A nanobody against an annelid PCNA-interacting partner: residue changes at a helical, arginine-bearing site

The target is a PCNA-interacting partner from an annelid worm, and the chain studied may be only one domain of it: LKLYAEQLILSYLELLVNSRNELSLATVINVPDRDIDHQSFTHIKHEAAKRNLSIYQTILSFITRIRLGGKSYAPPSDNPLTNHIKGLSEFVDVLNKLHSILEE

The binder is a nanobody of 119 residues, and the design from which the work begins reads: QVQLQESGGGLVQSGGSLRLSCAASRNIFRDAAVGWYRQAPGNQRELVASIFPGEPPSYVDSVKGRFTISRDIAENTVYLQMNSLNPEDTAVYYCKGVLPTRVTINDYWGKGTQVTVSS

A model of the two together, with the target as the first chain:
Amino acid sequence: LKLYAEQLILSYLELLVNSRNELSLATVINVPDRDIDHQSFTHIKHEAAKRNLSIYQTILSFITRIRLGGKSYAPPSDNPLTNHIKGLSEFVDVLNKLHSILEE
Amino acid sequence: QVQLQESGGGLVQSGGSLRLSCAASRNIFRDAAVGWYRQAPGNQRELVASIFPGEPPSYVDSVKGRFTISRDIAENTVYLQMNSLNPEDTAVYYCKGVLPTRVTINDYWGKGTQVTVSS
């Protein structure tokens, strides 16, 4: 119980240290639940491979387009990240917040 | 901390041209996605032109062929060349940068510059 919460915190911190750490990413991307099930994560992983980027960099690149495009941007329907904008945005916001706390 | 400052706005007659500049306090424009937005009174802010690193610029239909976004990385500046202006282009124009880092994404907004197109 204490161990579970500590493992989650450590996985978030490991991802901040090494954003290419796929095990840490897989551990925390859907905890809390962000509607990103295993099948969805696998599709996102395949998209990252197509782009020759890490999974996390693929997520960041996608969210960057969402943030810039605002209401006028319509992400591609065939991009597996499109169905997960809310969950991925929340995940990135958590990492932004943790990074800000650690940087002071 | 990154600060963005627009300049080059003003009053211009219909059919005229203006060049807007967006200067950054740090060199971010190599890696940042950059957009120009405008907001007319009573309207929501809308994206009109954007440029992502390594990609050609993108424009909304109402400004295609008239507006050109460009970057000068050495001068830490992004430009919006606005030609064939009409009164419907009257708005406050804003520059936005979205800078992904290794683990974070940061948004930066300029304070805006007024463009007024008289008929």

Residues are numbered sequentially along each chain as shown, so the nanobody numbers do not follow an antibody numbering scheme. The structures and the binding effects described here are all computed from models; none has been measured.

The site on the target is mostly helical. It offers greasy side chains (Leu60, Ile63, Leu68, Val92, Leu95), two arginines (Arg65 and Arg67), and polar residues such as Gln57, Thr64, Asn96 and His99. A short loop around Asn18 and Ser19 lies at one edge, and another, with Lys71 and Ser72, at the other.

In the starting model, the nanobody meets this surface with its framework, its second CDR and, above all, its third. Framework Tyr37 packs on the target's Leu68 and hydrogen-bonds to its backbone, Gln44 reaches Lys71, and Leu47 rests on Gly69. In CDR2, Phe52 packs on Thr64, Arg65 and Leu68, while Glu55 forms a salt bridge with Arg65. In CDR3, Lys96 hydrogen-bonds to the backbone of Arg67, Val98 packs on Thr64, Arg67 and Leu68, and Arg102 hydrogen-bonds to the backbone of Leu16 and Val17. Val103 and Thr104 pack against His99, Ile105 sits among Leu60, Ile63, Arg67 and Val92, and Asp107 pairs with Arg67. Each candidate below is compared with the template, meaning the best design so far.

The first candidate carries two replacements in CDR3, T101G and D107E. Set against the template, this variant is predicted to be a stronger binder of the target, and it becomes the new template. Residue 101 only grazes the target's Leu60, as threonine or as glycine. At 107 the salt bridge with Arg67 survives, and Glu107 also packs against that arginine. Nearby, Lys96 now packs on Leu68, while Ile105 gives up its packing on Arg67 and its backbone hydrogen bond there. Glutamate keeps the negative charge on a longer side chain, which may suit Arg67, but the two replacements arrive together and their shares cannot be separated.

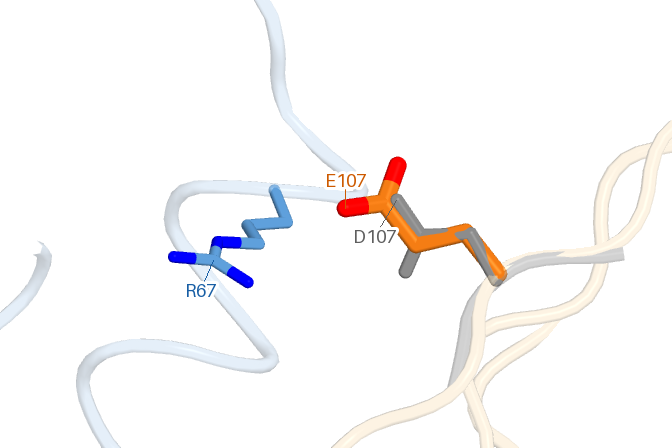
Close-up of D107E beside the target's Arg67, with the old side chain in gray, the new one in orange and the target's residue in blue. Dashes in these pictures mark polar contacts in a single prediction; the text goes by what most predictions agree on, which may be fewer bonds.

The next candidate combines F52M in CDR2 with R102L in CDR3. With both in place, the binder is predicted to bind the target far less readily, and the template stands. Phe52 packs on the target's Arg65 and Leu68; Met52 keeps only Arg65. Arg102 uses its side chain to hydrogen-bond to the backbone of Leu16 and Val17, and those bonds disappear with Leu102, whose own backbone bonds to Ser19 and Gln57. Leucine has no polar group with which to replace the arginine's bonds, a likely part of the loss, though the share due to F52M remains unknown.

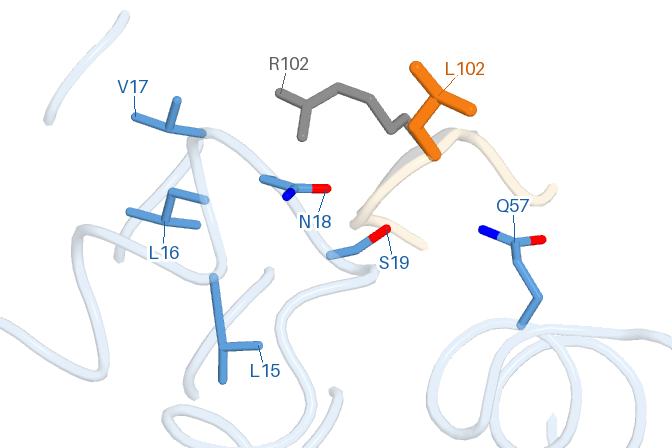
Close-up of R102L with the target's Leu15, Leu16, Val17, Asn18, Ser19 and Gln57.

Another paired candidate carries E55S in CDR2 and P100V in CDR3. The model suggests that the pair strongly hinders recognition of the target, so the template is kept. In the template, Glu55 holds the target's Arg65 through a salt bridge, while Pro100 makes only a slight contact with Thr64. The variant cannot be placed on the target with any assurance, so it offers no new contacts to read. Serine carries no charge and cannot renew the salt bridge, which may contribute, but the pair does not reveal how much valine at 100 matters.

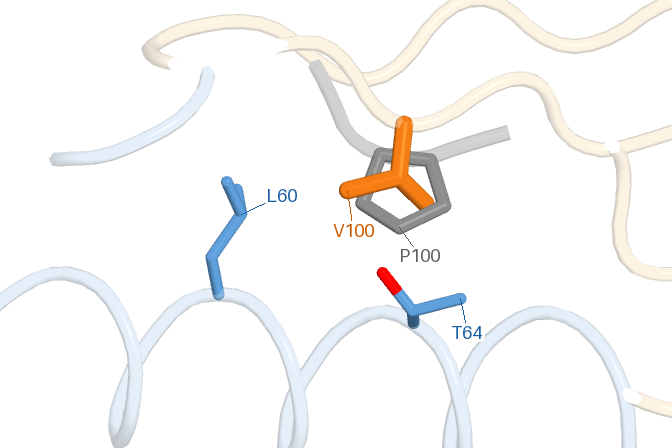
Close-up of P100V with the target's Leu60 and Thr64.

The following candidate has a single CDR3 replacement, T104K. The prediction for it is that the binder binds the target much worse, and the template does not change. Thr104 packs on the target's Asn96 and His99. Lys104 stays against Asn96 and gains a hydrogen bond to Ser100, but it loses His99, and Val98 no longer packs on Arg67. The longer, charged side chain probably fits this spot less well than the compact threonine, and the new bond does not appear to compensate.

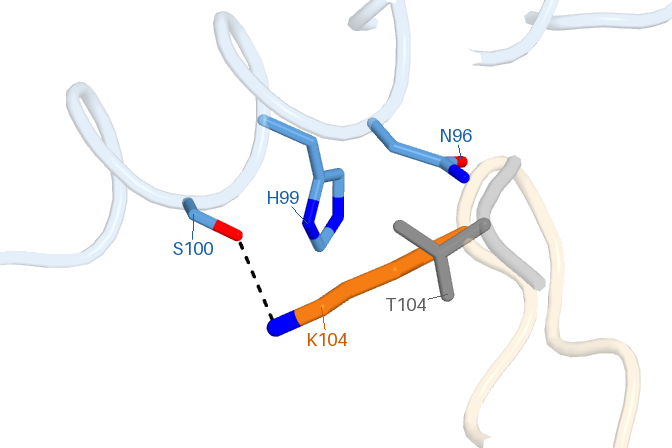
Close-up of T104K with the target's Asn96, His99 and Ser100.

The next candidate replaces a CDR1 residue, V34S. Set against the template, it is predicted to be an equivalent binder of the target, and it is not carried forward. Val34 makes only marginal contact with the target's Leu68, and Ser34 does the same. With so little touching the target here, the change from a greasy to a small polar side chain seems to matter little.

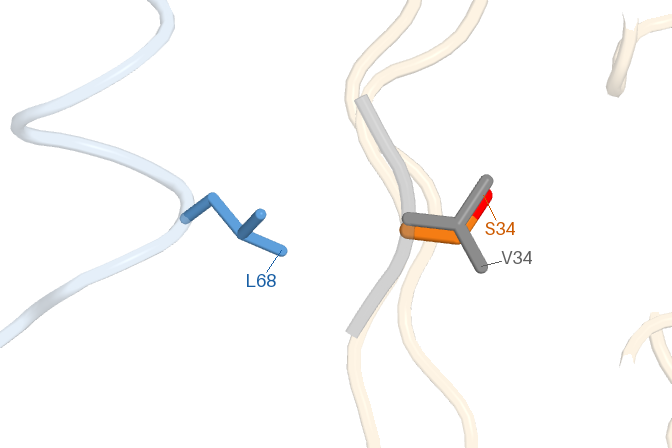
Close-up of V34S beside the target's Leu68.

Two glycines change in the next candidate, through G35N in CDR1 and G101S in CDR3. With these replacements the binder is predicted to bind the target far less readily, and the template remains in use. Gly35 lies at the fringe of the target's Leu68 and Gly101 at the fringe of Leu60, and the model finds no dependable placement for the variant. Both replacements add a polar side chain where there was none, but such slight contacts do not explain so large an effect. Residue 101 was a threonine in the starting design, so a side chain there is not impossible in itself.

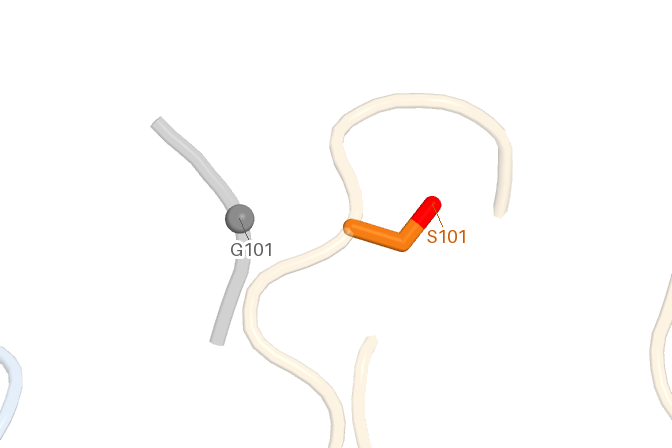
Close-up of G101S, with the variant laid onto the earlier design's pose and no target residue close enough to be drawn.

The next candidate enlarges a CDR3 side chain through V98W. The model suggests that this replacement severely hinders recognition of the target, and the template is retained. Val98 packs on the target's Thr64, Arg67 and Leu68. With Trp98, no trustworthy arrangement of the complex emerges. Tryptophan is far bulkier than valine, and the likeliest reading is that the space beside these three residues does not accommodate it.

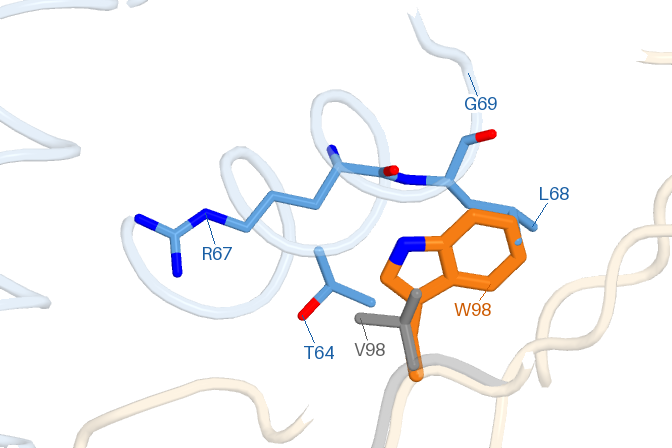
Close-up of V98W, with the variant laid onto the earlier design's pose, near the target's Thr64, Arg67, Leu68 and Gly69.

Position 104 changes again in the next candidate, now through T104P. It is predicted to make the nanobody bind the target much worse, and the template stays in place. The threonine's packing on the target's Asn96 and His99 has no reliable counterpart in the variant's model. Proline is uncharged and close to threonine in size, so neither bulk nor charge readily accounts for the loss, and the contacts leave the cause open.

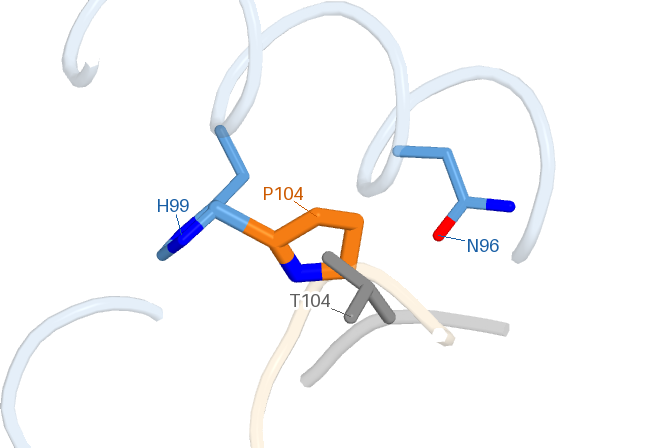
Close-up of T104P with the target's Asn96 and His99.

The next candidate carries P100Q in CDR3. Set against the template, it is predicted to bind the target equally well, so the template is unchanged. Pro100 only brushes the target's Thr64, whereas Gln100 hydrogen-bonds to Gln57 and Thr64 and packs on Leu60. Ile105 also gains packing on Thr64, while Leu47 loses its contact with Gly69. These contacts look richer, yet the prediction shows no benefit; the loss at Leu47 may offset part of the gain.

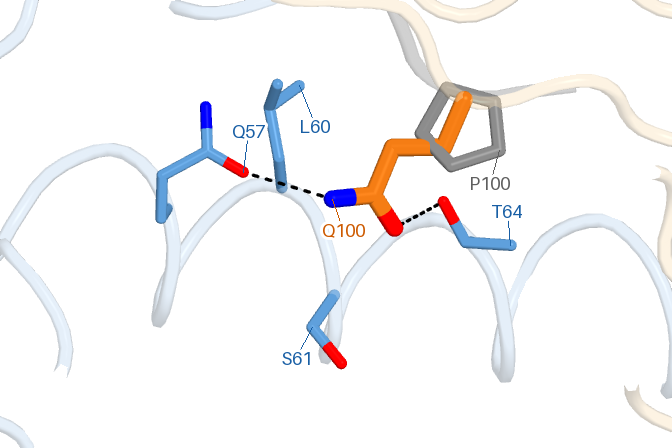
Close-up of P100Q with the target's Gln57, Leu60, Ser61 and Thr64.

The same position receives an aromatic residue in the next candidate, P100Y. With this replacement the binder is predicted to bind the target more readily, and it becomes the new template. In place of proline's slight touch on Thr64, Tyr100 packs on the target's Leu60, Ser61 and Thr64. Gly101 gains a backbone hydrogen bond to Gln57, and Ile105 packs on Thr64 and Arg67. As the only replacement, P100Y accounts for the predicted gain, probably because its large aromatic ring covers surface that proline leaves mostly untouched.

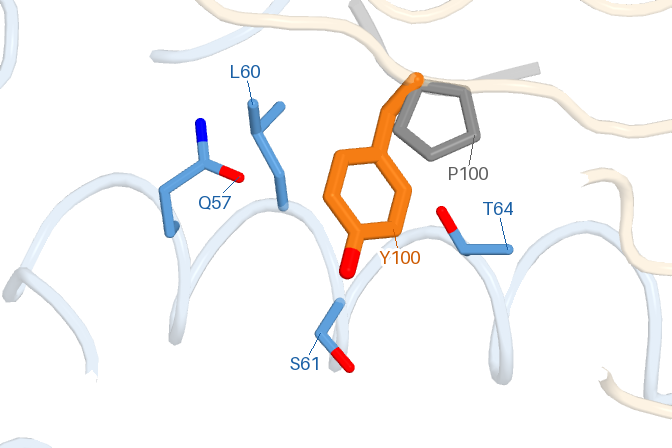
Close-up of P100Y with the target's Gln57, Leu60, Ser61 and Thr64.

The next candidate makes a subtle CDR3 replacement, I105L. The model suggests that it greatly hinders recognition of the target, and the template is kept. Ile105 packs on the target's Leu60, Ile63, Thr64, Arg67 and Val92, and its backbone hydrogen-bonds to Asn96. The variant has no pose that can be relied upon. Leucine matches isoleucine in size and greasiness, so the shape of the side chain probably matters at this crowded spot.

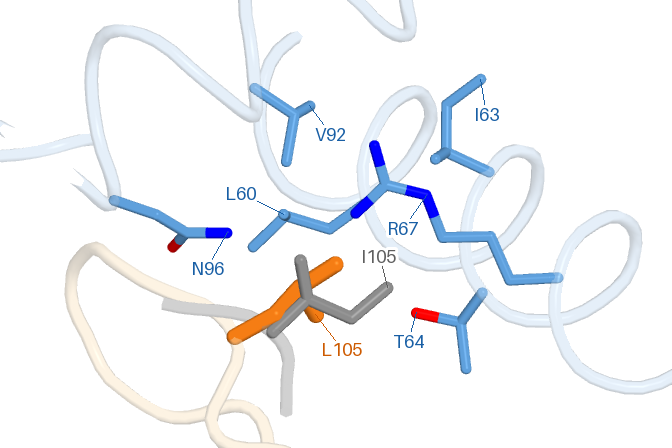
Close-up of I105L with the target's Leu60, Ile63, Thr64, Arg67, Val92 and Asn96.

Position 102 is revisited in the next candidate, through R102Y. The predicted effect is that the binder binds the target far worse, and the template does not move. The side chain of Arg102 hydrogen-bonds to the backbone of the target's Leu16 and Val17, while its own backbone bonds to Ser19 and Gln57. None of this can be recovered with confidence for Tyr102. Tyrosine is polar at its tip but lacks arginine's charge and its several hydrogen-bonding groups, which may be why it cannot stand in.

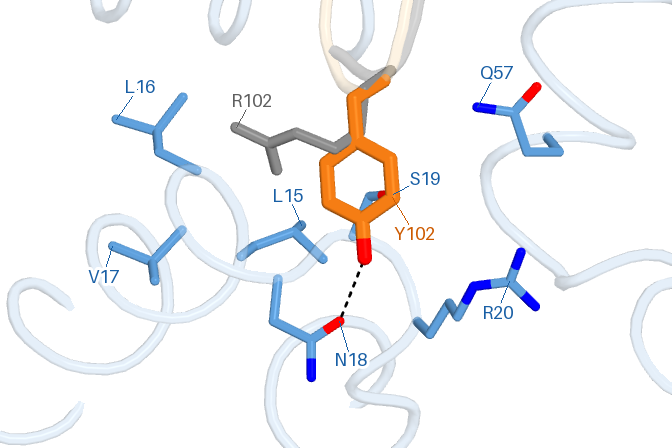
Close-up of R102Y with the target's Leu15, Leu16, Val17, Asn18, Ser19, Arg20 and Gln57.

The next candidate joins V34W in CDR1 to Y100R in CDR3. Set against the template, it is predicted to be a much weaker binder of the target, and it is not carried forward. Trp34 touches Leu68 as lightly as valine does. Arg100 hydrogen-bonds to the target's Gln57 and keeps Leu60 and Ser61, but loses Thr64. Val103 gains packing on Tyr56, while the backbone bond from Gly101 to Gln57 and the side-chain bonds from Arg102 to Leu16 and Val17 vanish. Exchanging an aromatic ring for a charged chain may weaken the packing, though the pair does not show which replacement does the harm.

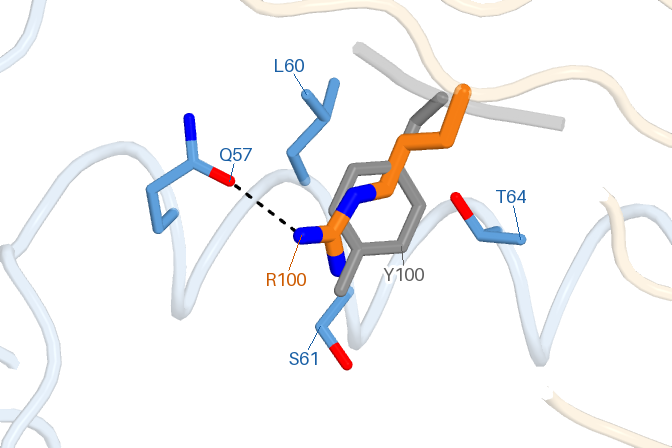
Close-up of Y100R with the target's Gln57, Leu60, Ser61 and Thr64.

Two CDR3 replacements, Y100T and I105L, make up the next candidate. With both present the binder is predicted to bind the target far less readily, and the template holds. Tyr100's packing on Leu60, Ser61 and Thr64 and Ile105's contacts with its greasy neighbors both lack a dependable equivalent. Since I105L alone is already predicted to be very damaging, it could account for the result by itself, and the effect of threonine at 100 stays unresolved.

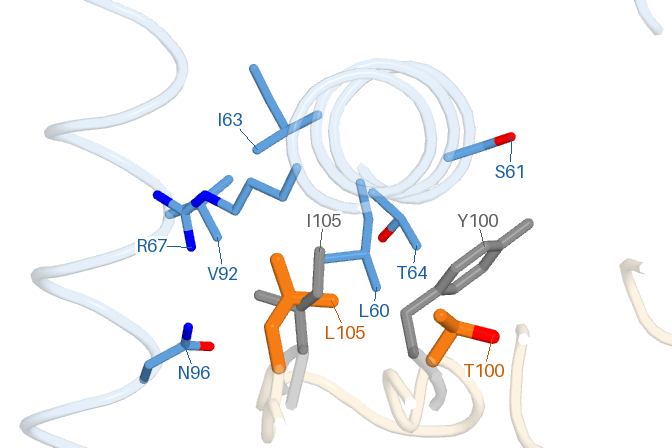
Close-up of I105L and Y100T with the target's Leu60, Ser61, Ile63, Thr64, Arg67, Val92 and Asn96.

The next candidate pairs G35A in CDR1 with I105V in CDR3. The model suggests that the combination strongly hinders recognition of the target, leaving the template as it is. Gly35 barely meets the target's Leu68, whereas Ile105 is buried among several residues, and the variant yields no convincing pose. Valine is greasy but smaller than isoleucine and may fill the space less completely; the added methyl group at 35 could also contribute.

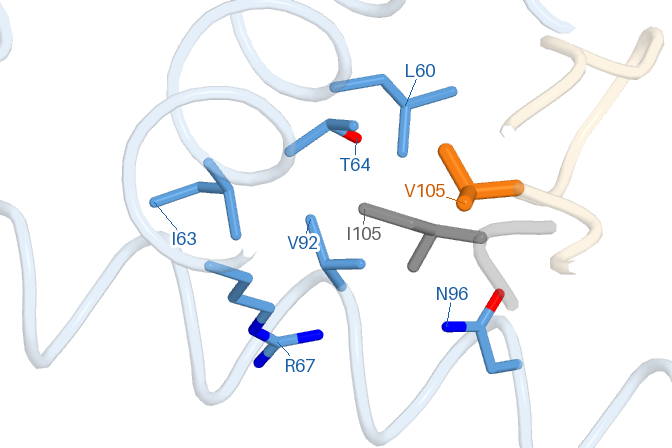
Close-up of I105V with the target's Leu60, Ile63, Thr64, Arg67, Val92 and Asn96.

A CDR2 residue changes in the next candidate, S50V. Its predicted effect is to make the nanobody bind the target much worse, and the template is again retained. Ser50 has only a faint contact with the target's Leu68, and the model cannot settle on a position for the variant. The replacement turns a small polar side chain into a greasy one, but the contacts do not explain why the effect is so large.

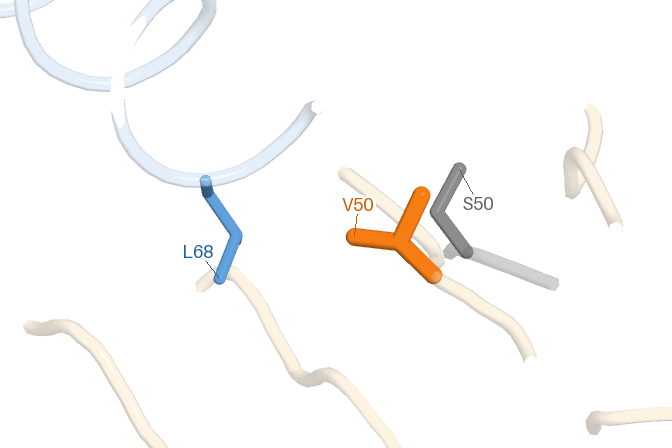
Close-up of S50V beside the target's Leu68.

The best design overall is therefore the template carrying T101G, D107E and P100Y, predicted to be a far stronger binder than the starting design: QVQLQESGGGLVQSGGSLRLSCAASRNIFRDAAVGWYRQAPGNQRELVASIFPGEPPSYVDSVKGRFTISRDIAENTVYLQMNSLNPEDTAVYYCKGVLYGRVTINEYWGKGTQVTVSS

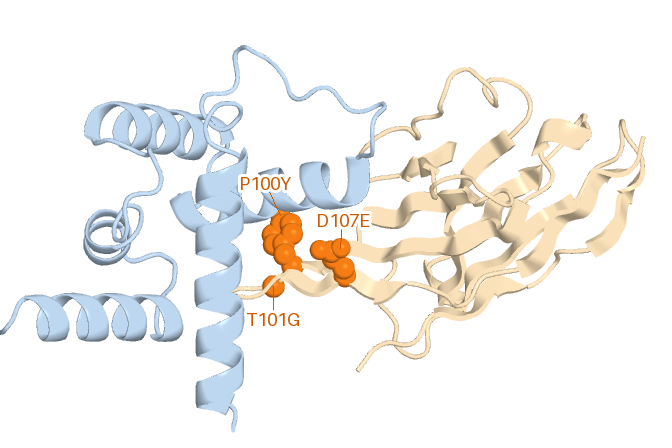
The whole final complex, with the target in pale blue, the binder in pale orange and the side chains that differ from the start shown as orange spheres.

Taken together, the predictions favor a binder that lays a closely fitted CDR3 across the target's helices. Position 105 wants isoleucine among Leu60, Ile63, Thr64, Arg67 and Val92; leucine is predicted to fail there, and valine fares no better in its one paired trial. Position 100 favors a broad aromatic side chain over Leu60, Ser61 and Thr64: tyrosine improves on proline, while glutamine only equals it. Position 98 suits a small greasy residue and should not receive tryptophan, and position 104 favors threonine over lysine or proline.

The polar contacts need matching chemistry. Arginine at 102 reaches the backbone of Leu16 and Val17, and neither tyrosine nor, in a pair, leucine replaces it. An acid at 107 answers Arg67, with glutamate promising though tested only alongside T101G. An acid at 55 answers Arg65, and its loss is best avoided, although that evidence also comes from a pair. Phe52 is likewise worth keeping, with the same reservation.

Light contact does not always mean freedom to change. Position 34 tolerates serine, but valine at 50 is predicted to be very costly, and glycines 35 and 101 are safest left alone, since the changes tried there fail only in combinations that hide the cause.